# Nanobody mutations against a STAS-domain protein from Hahella

The binder covered a surface of loops and strands, together with the acidic C-terminal tail, on a predicted NTP-binding protein from Hahella that contains a STAS domain. Structures and outcomes were computed rather than measured, with each effect coming from a comparison of modelled interfaces.

Target sequence: MSARLTCAKDAQSKEMALSISGIVDLSNVADLLAEGEKAVQAADATSPLRIDVSLVENAQSVLISLLLRLVAAAEAKGLNVSVSGLTGKMFDIARVSGVETVLPLADEAV

Starting nanobody (VHH): QVQLVETGGGLVQPGGSLRLSCTASGFLFRINIMTWYRQAPGKQRELVAVINSRTGITNYTDSVRGRFTISRDNTKNMVYLQMNSLKPEDTAVYYCNVAFNKSWGQGTQVTVSS

The predicted pose of the binder on its target:
């Protein structure tokens, strides 16, 4: 039910994952953005950053706004960022919002 | 799975240059973020350079900044590492990867020695 944001660095690859889980809605999105921006500002610019939304439940359009702002913050710092876990309904929301080509979606197997 | 093949290694003298190449194959339509790592004997694998072909953003570890250049040919799904002003400390096996991929290629040996 409640949303969470966690950030971890892989000890072997030195790559970072910023994971969002739960239900993202208007009541919590501002706090999640603040947490995510703090994590972005602490990140090592040489480490690729993955923003993973695969555990987000009952996707809402506010998730797309959160992703756009986090990606903008990461790119402004010069990070190499990608978004993963945007599938099915969440991908459709991005498409109808006109942002699926703006978001740096992770490379995918076909 | 993505398959990674590194080539271009060899023996060079200090101050010399080499260009490494990486071909990614398998589930290939687009690969946006690619990385080069290196691992010297008895050392941990370290990240050397990263490129995002979507944004053009590149980053380098401090020890190679100004000497190494990562680049990509989007038409061929290839990434390169131009290594100039090579030092003995650059001796290592060099690996490429797609960011967040867990599999590794065989790597290519670079030896900088007089």
């Amino acid at each position: 039910m409640s949303a969470r944001l966690t950030c971890a660095k892989d000890a072997q690859s030195k790559e970072m994952a910023l994971s969002i889980s739960g239900i993202v809605d208007l009541s919590n999105v501002a706090d999640l953005l603040a947490e995510g921006e703090k994590a972005v500002q602490a990140a090592d610019a040489t480490s690729p950053l993955r923003i993973d939304v695969s555990l987000v439940e009952n996707a809402q359009s506010v998730l797309i706004s959160l992703l756009l702002r986090l990606v903008a913050a990461a790119e402004a710092k010069g990070l190499n960022v990608s978004v993963s876990g945007l599938t099915g309904k969440m991908f459709d929301i991005a498409r109808v919002s006109g942002v699926e080509t703006v978001l740096p979606l992770a490379d995918e197997a076909v | 799975q993505v398959q990674l093949v590194e080539t271009g290694g060899g023996l060079v003298q200090p101050g010399g240059s080499l260009r490494l190449s990486c071909t990614a194959s398998g589930f290939l339509f687009r690969i946006n973020i690619m990385t080069w790592y290196r691992q010297a004997p008895g050392k941990q694998r370290e990240l050397v350079a990263v490129i995002n072909s979507r944004t053009g953003i590149t980053n380098y570890t401090d020890s190679v900044r100004g000497r190494f250049t990562i680049s990509r040919d989007n038409t061929k799904n290839m990434v390169y590492l131009q290594m100039n002003s090579l030092k003995p400390e650059d001796t290592a096996v060099y690996y490429c990867n797609v960011a967040f991929n867990k599999s590794w290629g065989q790597g290519t040996q670079v030896t900088v020695s007089s």

Numbering runs sequentially along each chain and follows no antibody scheme. At the start, the binder's CDR1 reached the target's tail, CDR2 lay around target N80, and CDR3 met target E15 and P48. Each mutant was made from the best design so far, the incumbent, and compared with it. All mutations were in the binder.

## F29S

F29S, in CDR1, was predicted to bind better and became the incumbent. The phenylalanine had rested on target V110, whereas serine only grazed target D107 and E108, and binder L28 now packed against target A109. A small polar residue may have let the loop settle along the acidic tail. Elsewhere, binder N52 stopped packing on target N80, and binder K102 lost its salt bridge to target D10.

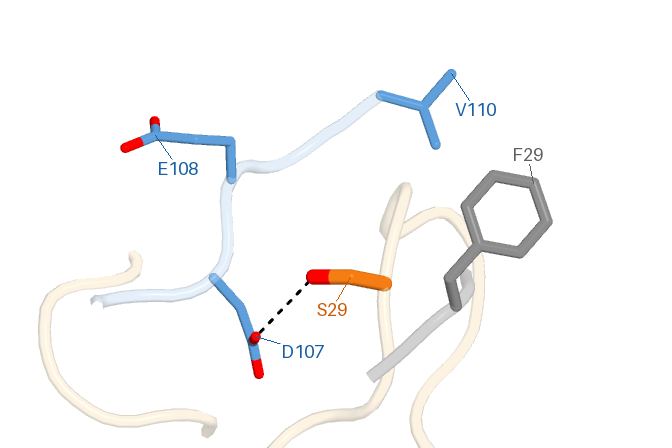
F29S beside target D107, E108 and V110, with the old side chain gray, the new one orange and target residues blue. Here and below, any dashes link polar atoms that lie close in one sampled model; the text goes by what most predictions agree on, which may be fewer bonds.

## I31K/V50R

I31K/V50R scored far below the incumbent, and the model could not place it reliably. The backbone of I31, in CDR1, had hydrogen-bonded to target D107, while V50, in CDR2, had packed against target N80. A long, charged arginine may not have fitted the valine's space, but the lysine could also have been responsible.

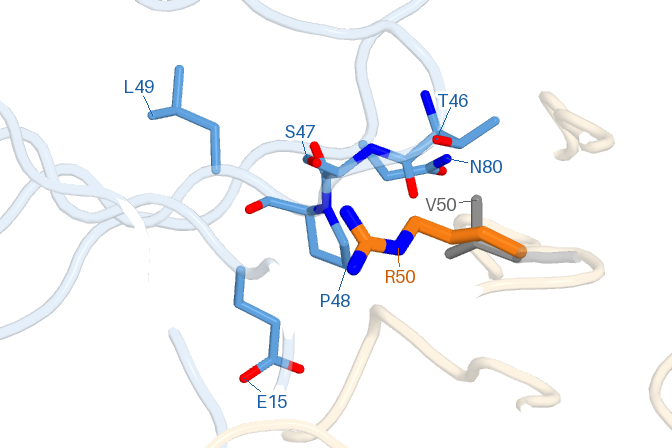
V50R laid onto the earlier design's pose, near target P48 and N80.

## N52Y

N52Y, in CDR2, was expected to hurt greatly and left the binding pose uncertain. The asparagine's backbone had hydrogen-bonded to target N80. Tyrosine has the same backbone groups, so the likelier problem was fitting its rigid ring against this loop.

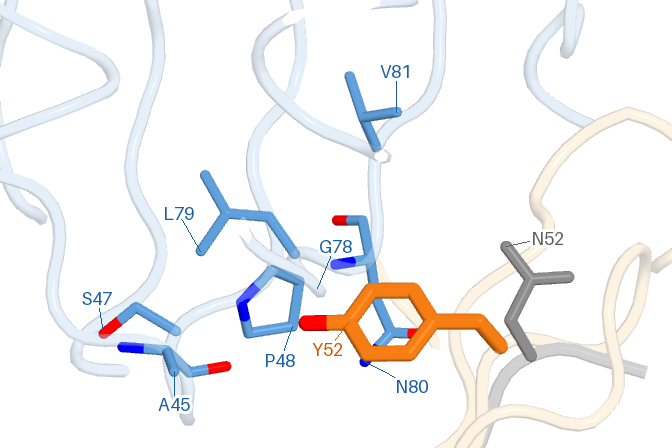
N52Y laid onto the earlier design's pose, near target L79, N80 and V81.

## L28T/I31L

The CDR1 pair L28T/I31L was superior by the score and was carried forward. L28 had paired its backbone with that of target E108 and packed on target A109 and V110. Threonine kept the pairing and the V110 contact, and its hydroxyl added a hydrogen bond to the E108 backbone. L31 preserved the backbone bond to target D107.

Binder V2 took over the contact with A109, while binder L47 left target K14. The new hydrogen bond was a plausible source of the gain, though neither mutation was tested alone.

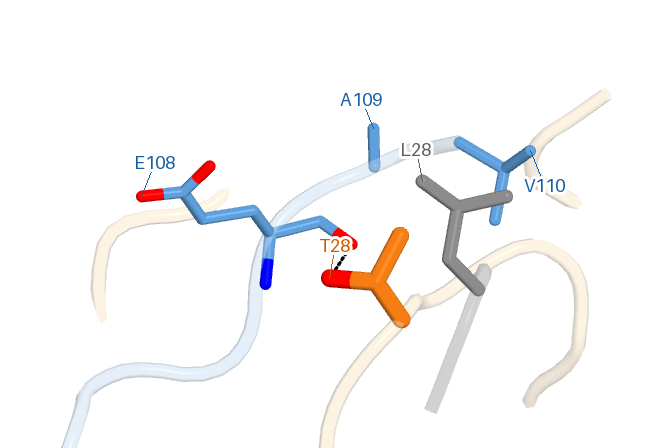
L28T beside target E108, A109 and V110.

## N52Q

With N52Q, the nanobody was predicted to bind better, and this mutant replaced the incumbent. Glutamine packed on target N80 as asparagine had, and also hydrogen-bonded to the backbone of target V81, probably because its extra methylene gave the amide enough reach. The binder's I57 backbone and N59 side chain also gained hydrogen bonds to N80, and binder F100 gained contact with target M16.

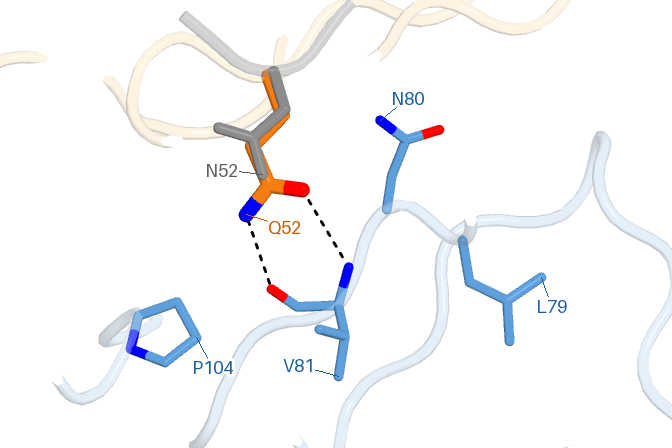
N52Q beside target N80 and V81.

## N32T/N59G

N32T/N59G was far inferior by the score, with no dependable pose. The backbone of N32, in CDR1, had bonded to target D107. N59, in CDR2, had hydrogen-bonded to target N80 and the backbones of A45 and G78, while packing on A45 and T46. Glycine could not supply that bridge between target loops, a likely cost, although the threonine's share was unknown.

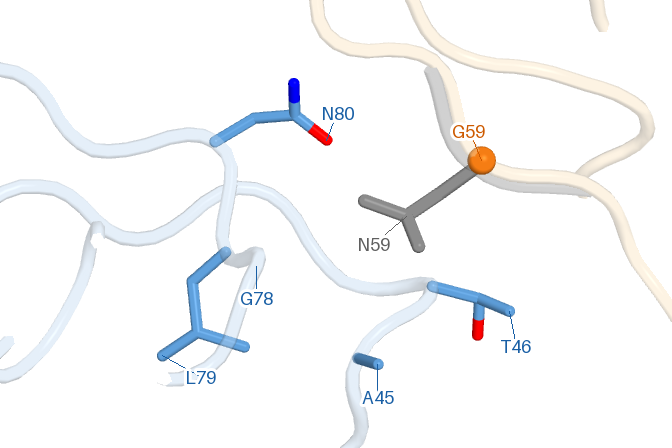
N59G laid onto the earlier design's pose, near target A45, T46, G78 and N80.

## R30H

R30H, in CDR1, scored far below the incumbent and could not be positioned with confidence. The arginine had only brushed target D107, so direct contacts did not explain the size of the drop. Its positive charge may have complemented the acidic tail in a way that mostly neutral histidine could not.

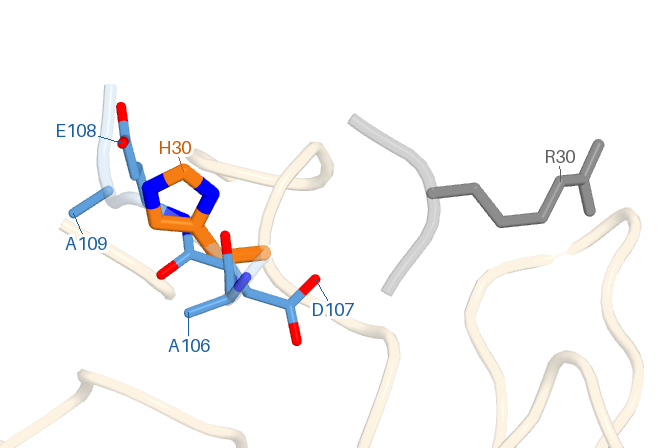
R30H laid onto the earlier design's pose, near target D107 and E108.

## V50G

V50G was predicted to bind much worse. Valine had packed against target P48 and N80, but glycine made only a glancing contact with N80. Binder I57 also lost its backbone bond to N80, and binder F100 its contact with target M16. Removing the side chain probably left a gap that loosened the surrounding interface.

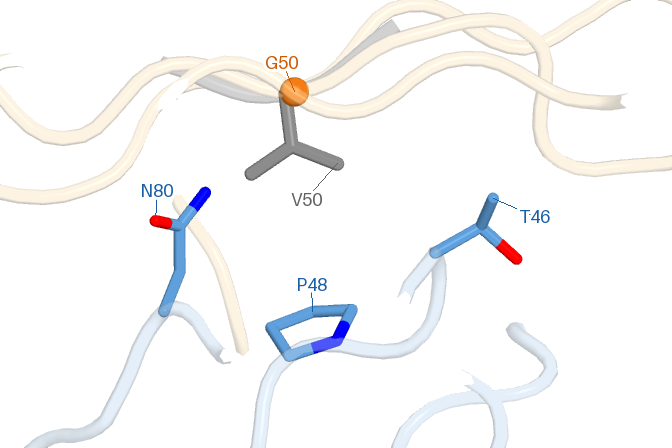
V50G beside target T46, P48 and N80.

## A99G

In CDR3, A99G was expected to hurt. The alanine methyl had sat against target P48, while glycine scarcely reached target E15. Binder F100 lost its backbone bond to E15, and binder I33 and V98 came away from target V81 and D107, respectively. Binder L47 regained contact with target K14. Even a methyl group seemed to matter here, through packing or by restraining the loop.

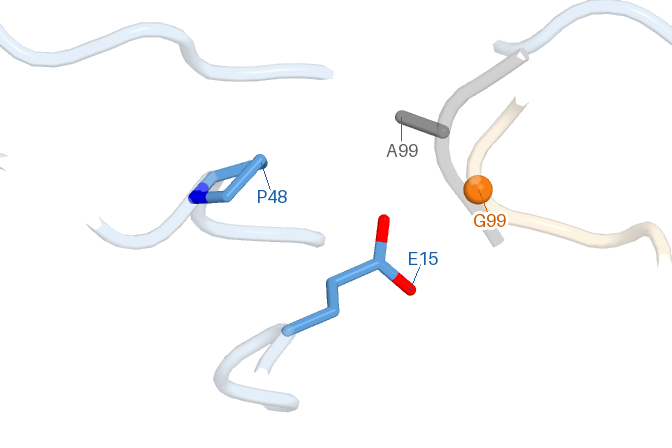
A99G beside target E15 and P48.

## T28I/Q52N

T28I/Q52N fell far below the incumbent by the score. Isoleucine still touched target V110, but both the backbone pairing and the side-chain hydrogen bond with target E108 disappeared. N52 bonded to target N80 through its own backbone and no longer reached the V81 backbone. Binder R54, T55 and V98 also lost interactions with target V102, E75 and D107, respectively. The return to asparagine undid an earlier gain, so the isoleucine could not be given all the blame.

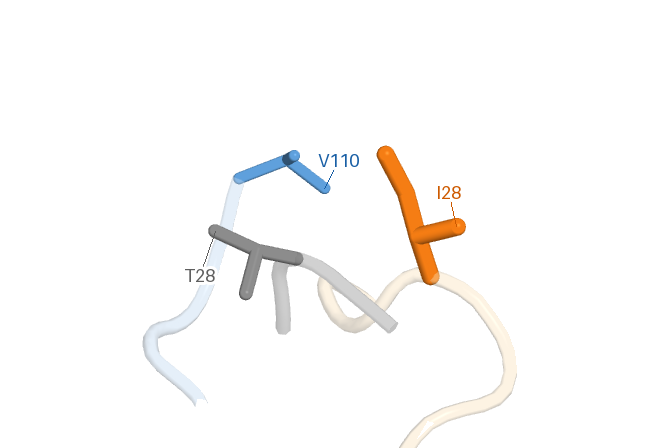
T28I beside target V110, with the old binder laid onto the new pose.

## N32D/F100E

N32D/F100E was predicted to bind far worse, and no reliable complex emerged. F100, in CDR3, had packed against target E15, M16, P48, L49 and R50, with a backbone bond to E15. N32 had made a backbone bond to target D107. The pair removed a broad aromatic contact and added negative charges near acidic target residues, either of which could have caused the drop.

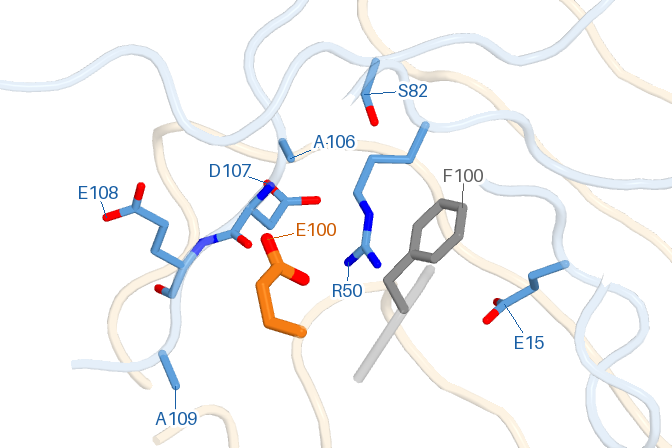
F100E laid onto the earlier design's pose, near target E15, R50 and D107.

## L31P

L31P scored about level with the incumbent and was not adopted. Leucine had by now been packing on target D107, which proline merely skimmed, and binder F100 lost contact with target M16. Both contacts appeared to contribute little, and CDR1 seemed able to accommodate proline's constrained backbone here.

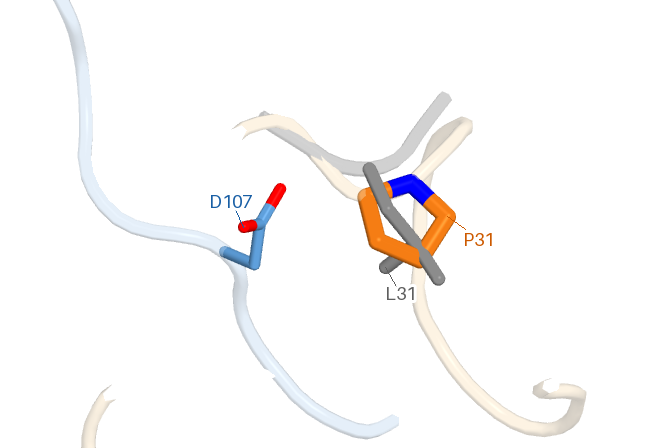
L31P beside target D107.

## G26A

G26A, in CDR1, was expected to hurt severely. Glycine had paired its backbone with that of target V110, but alanine kept no stable contact. Binder F27 came off target E108, and binder T28 lost both kinds of hydrogen bond to it. New packing of binder R30 on target D107 and binder I33 on target P48 did not compensate. Following the tail may have required a backbone shape that glycine adopts more easily.

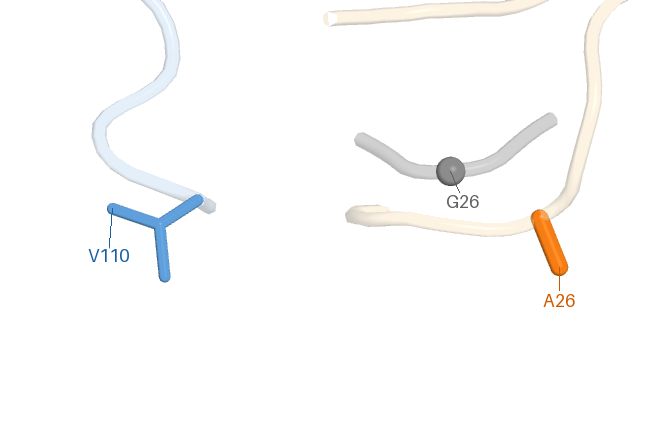
G26A beside target V110.

## Q52I/I57T

The CDR2 pair Q52I/I57T scored far below the incumbent, with its placement unresolved. Q52 had packed on target N80 and bonded to the V81 backbone, while I57 had packed on target G78 and bonded to N80 through its backbone. Isoleucine at 52 lacks a hydrogen-bonding side chain, and threonine at 57 offers less nonpolar surface. Their effects could not be separated.

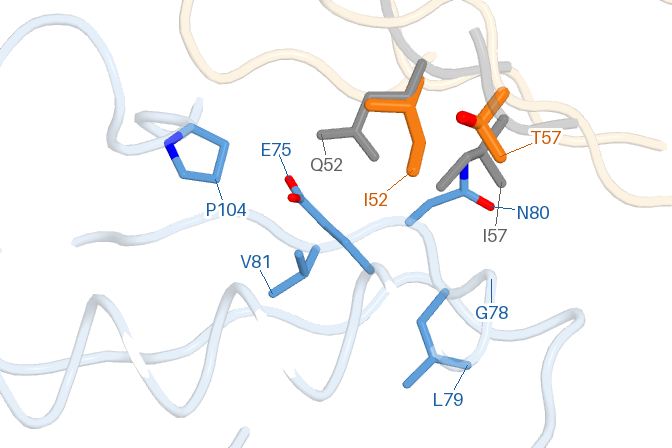
Q52I/I57T laid onto the earlier design's pose, near target G78, N80 and V81.

## L31F/N32L

L31F/N32L was inferior by the score. Where L31 had touched target D107, phenylalanine packed on target T101 and P104. L32 held no lasting contact, so the backbone bond from N32 to D107 was gone. Binder S29 gained a hydrogen bond to the backbone of target L105, but binder G26 lost its pairing with V110, and binder F27 left E108 and A109. Together, the mutations seemed to draw CDR1 away from the end of the tail.

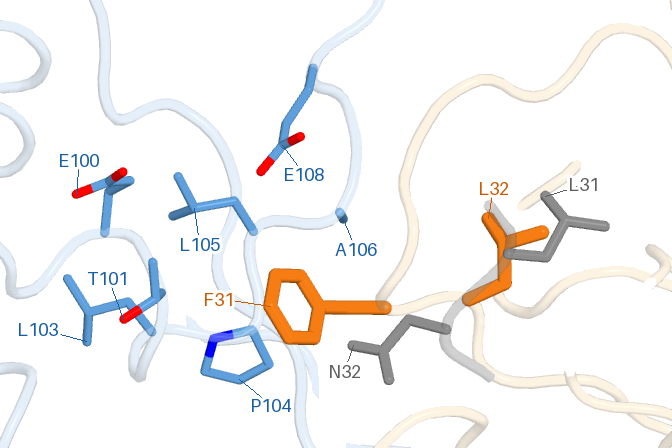
L31F/N32L near target T101, P104 and E108, with the old binder laid onto the new pose.

## N59L

N59L was predicted to bind much worse and yielded no trustworthy pose. Leucine is close to asparagine in size but cannot make its hydrogen bonds to target N80 and the A45 and G78 backbones. Together with the N59G-containing mutant, this suggested that the site needed the polar amide more than bulk.

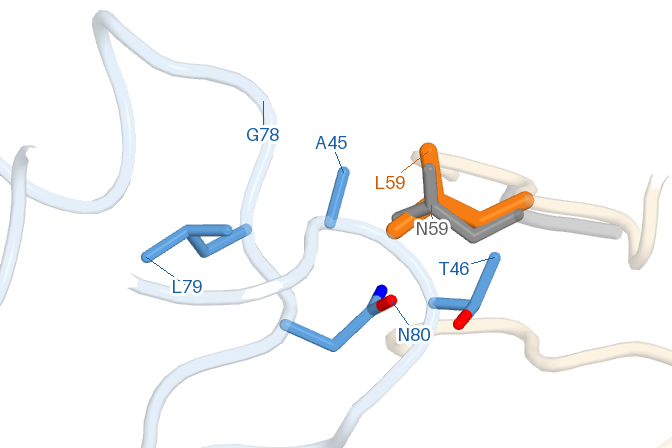
N59L laid onto the earlier design's pose, near target A45, G78 and N80.

## The resulting design

The best design carried L28T/F29S/I31L/N52Q. It was predicted to bind far better than the starting nanobody, and its interface was modelled with confidence.

Final sequence: QVQLVETGGGLVQPGGSLRLSCTASGFTSRLNIMTWYRQAPGKQRELVAVIQSRTGITNYTDSVRGRFTISRDNTKNMVYLQMNSLKPEDTAVYYCNVAFNKSWGQGTQVTVSS

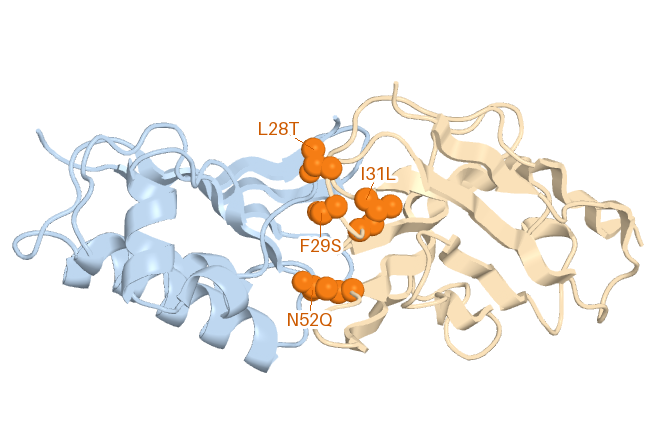
The whole final complex, with the target pale blue, the binder pale orange and side chains that differ from the start as orange spheres.

## What this target wants from a binder

Along the target's tail, the predictions favored a CDR1 able to pair backbone to backbone, with glycine at 26, threonine at 28, a small polar residue at 29 and arginine at 30. Position 31 accepted leucine or proline. N32 appeared worth keeping, though it was never mutated alone.

Around target N80, they favored amides that reach exposed backbone, namely binder Q52 and N59, supported by compact nonpolar packing from V50. At target P48 and E15, they favored the methyl of binder A99 and, less certainly, the ring of F100. Binder Y37, R54 and K102 also made polar contacts in the final model but were untested.

The predictions argued against glycine at 50 or 99, alanine at 26, histidine at 30, a bulky ring at 52 and a nonpolar replacement at 59. More tentatively, they disfavored added negative charge facing the target's acidic residues.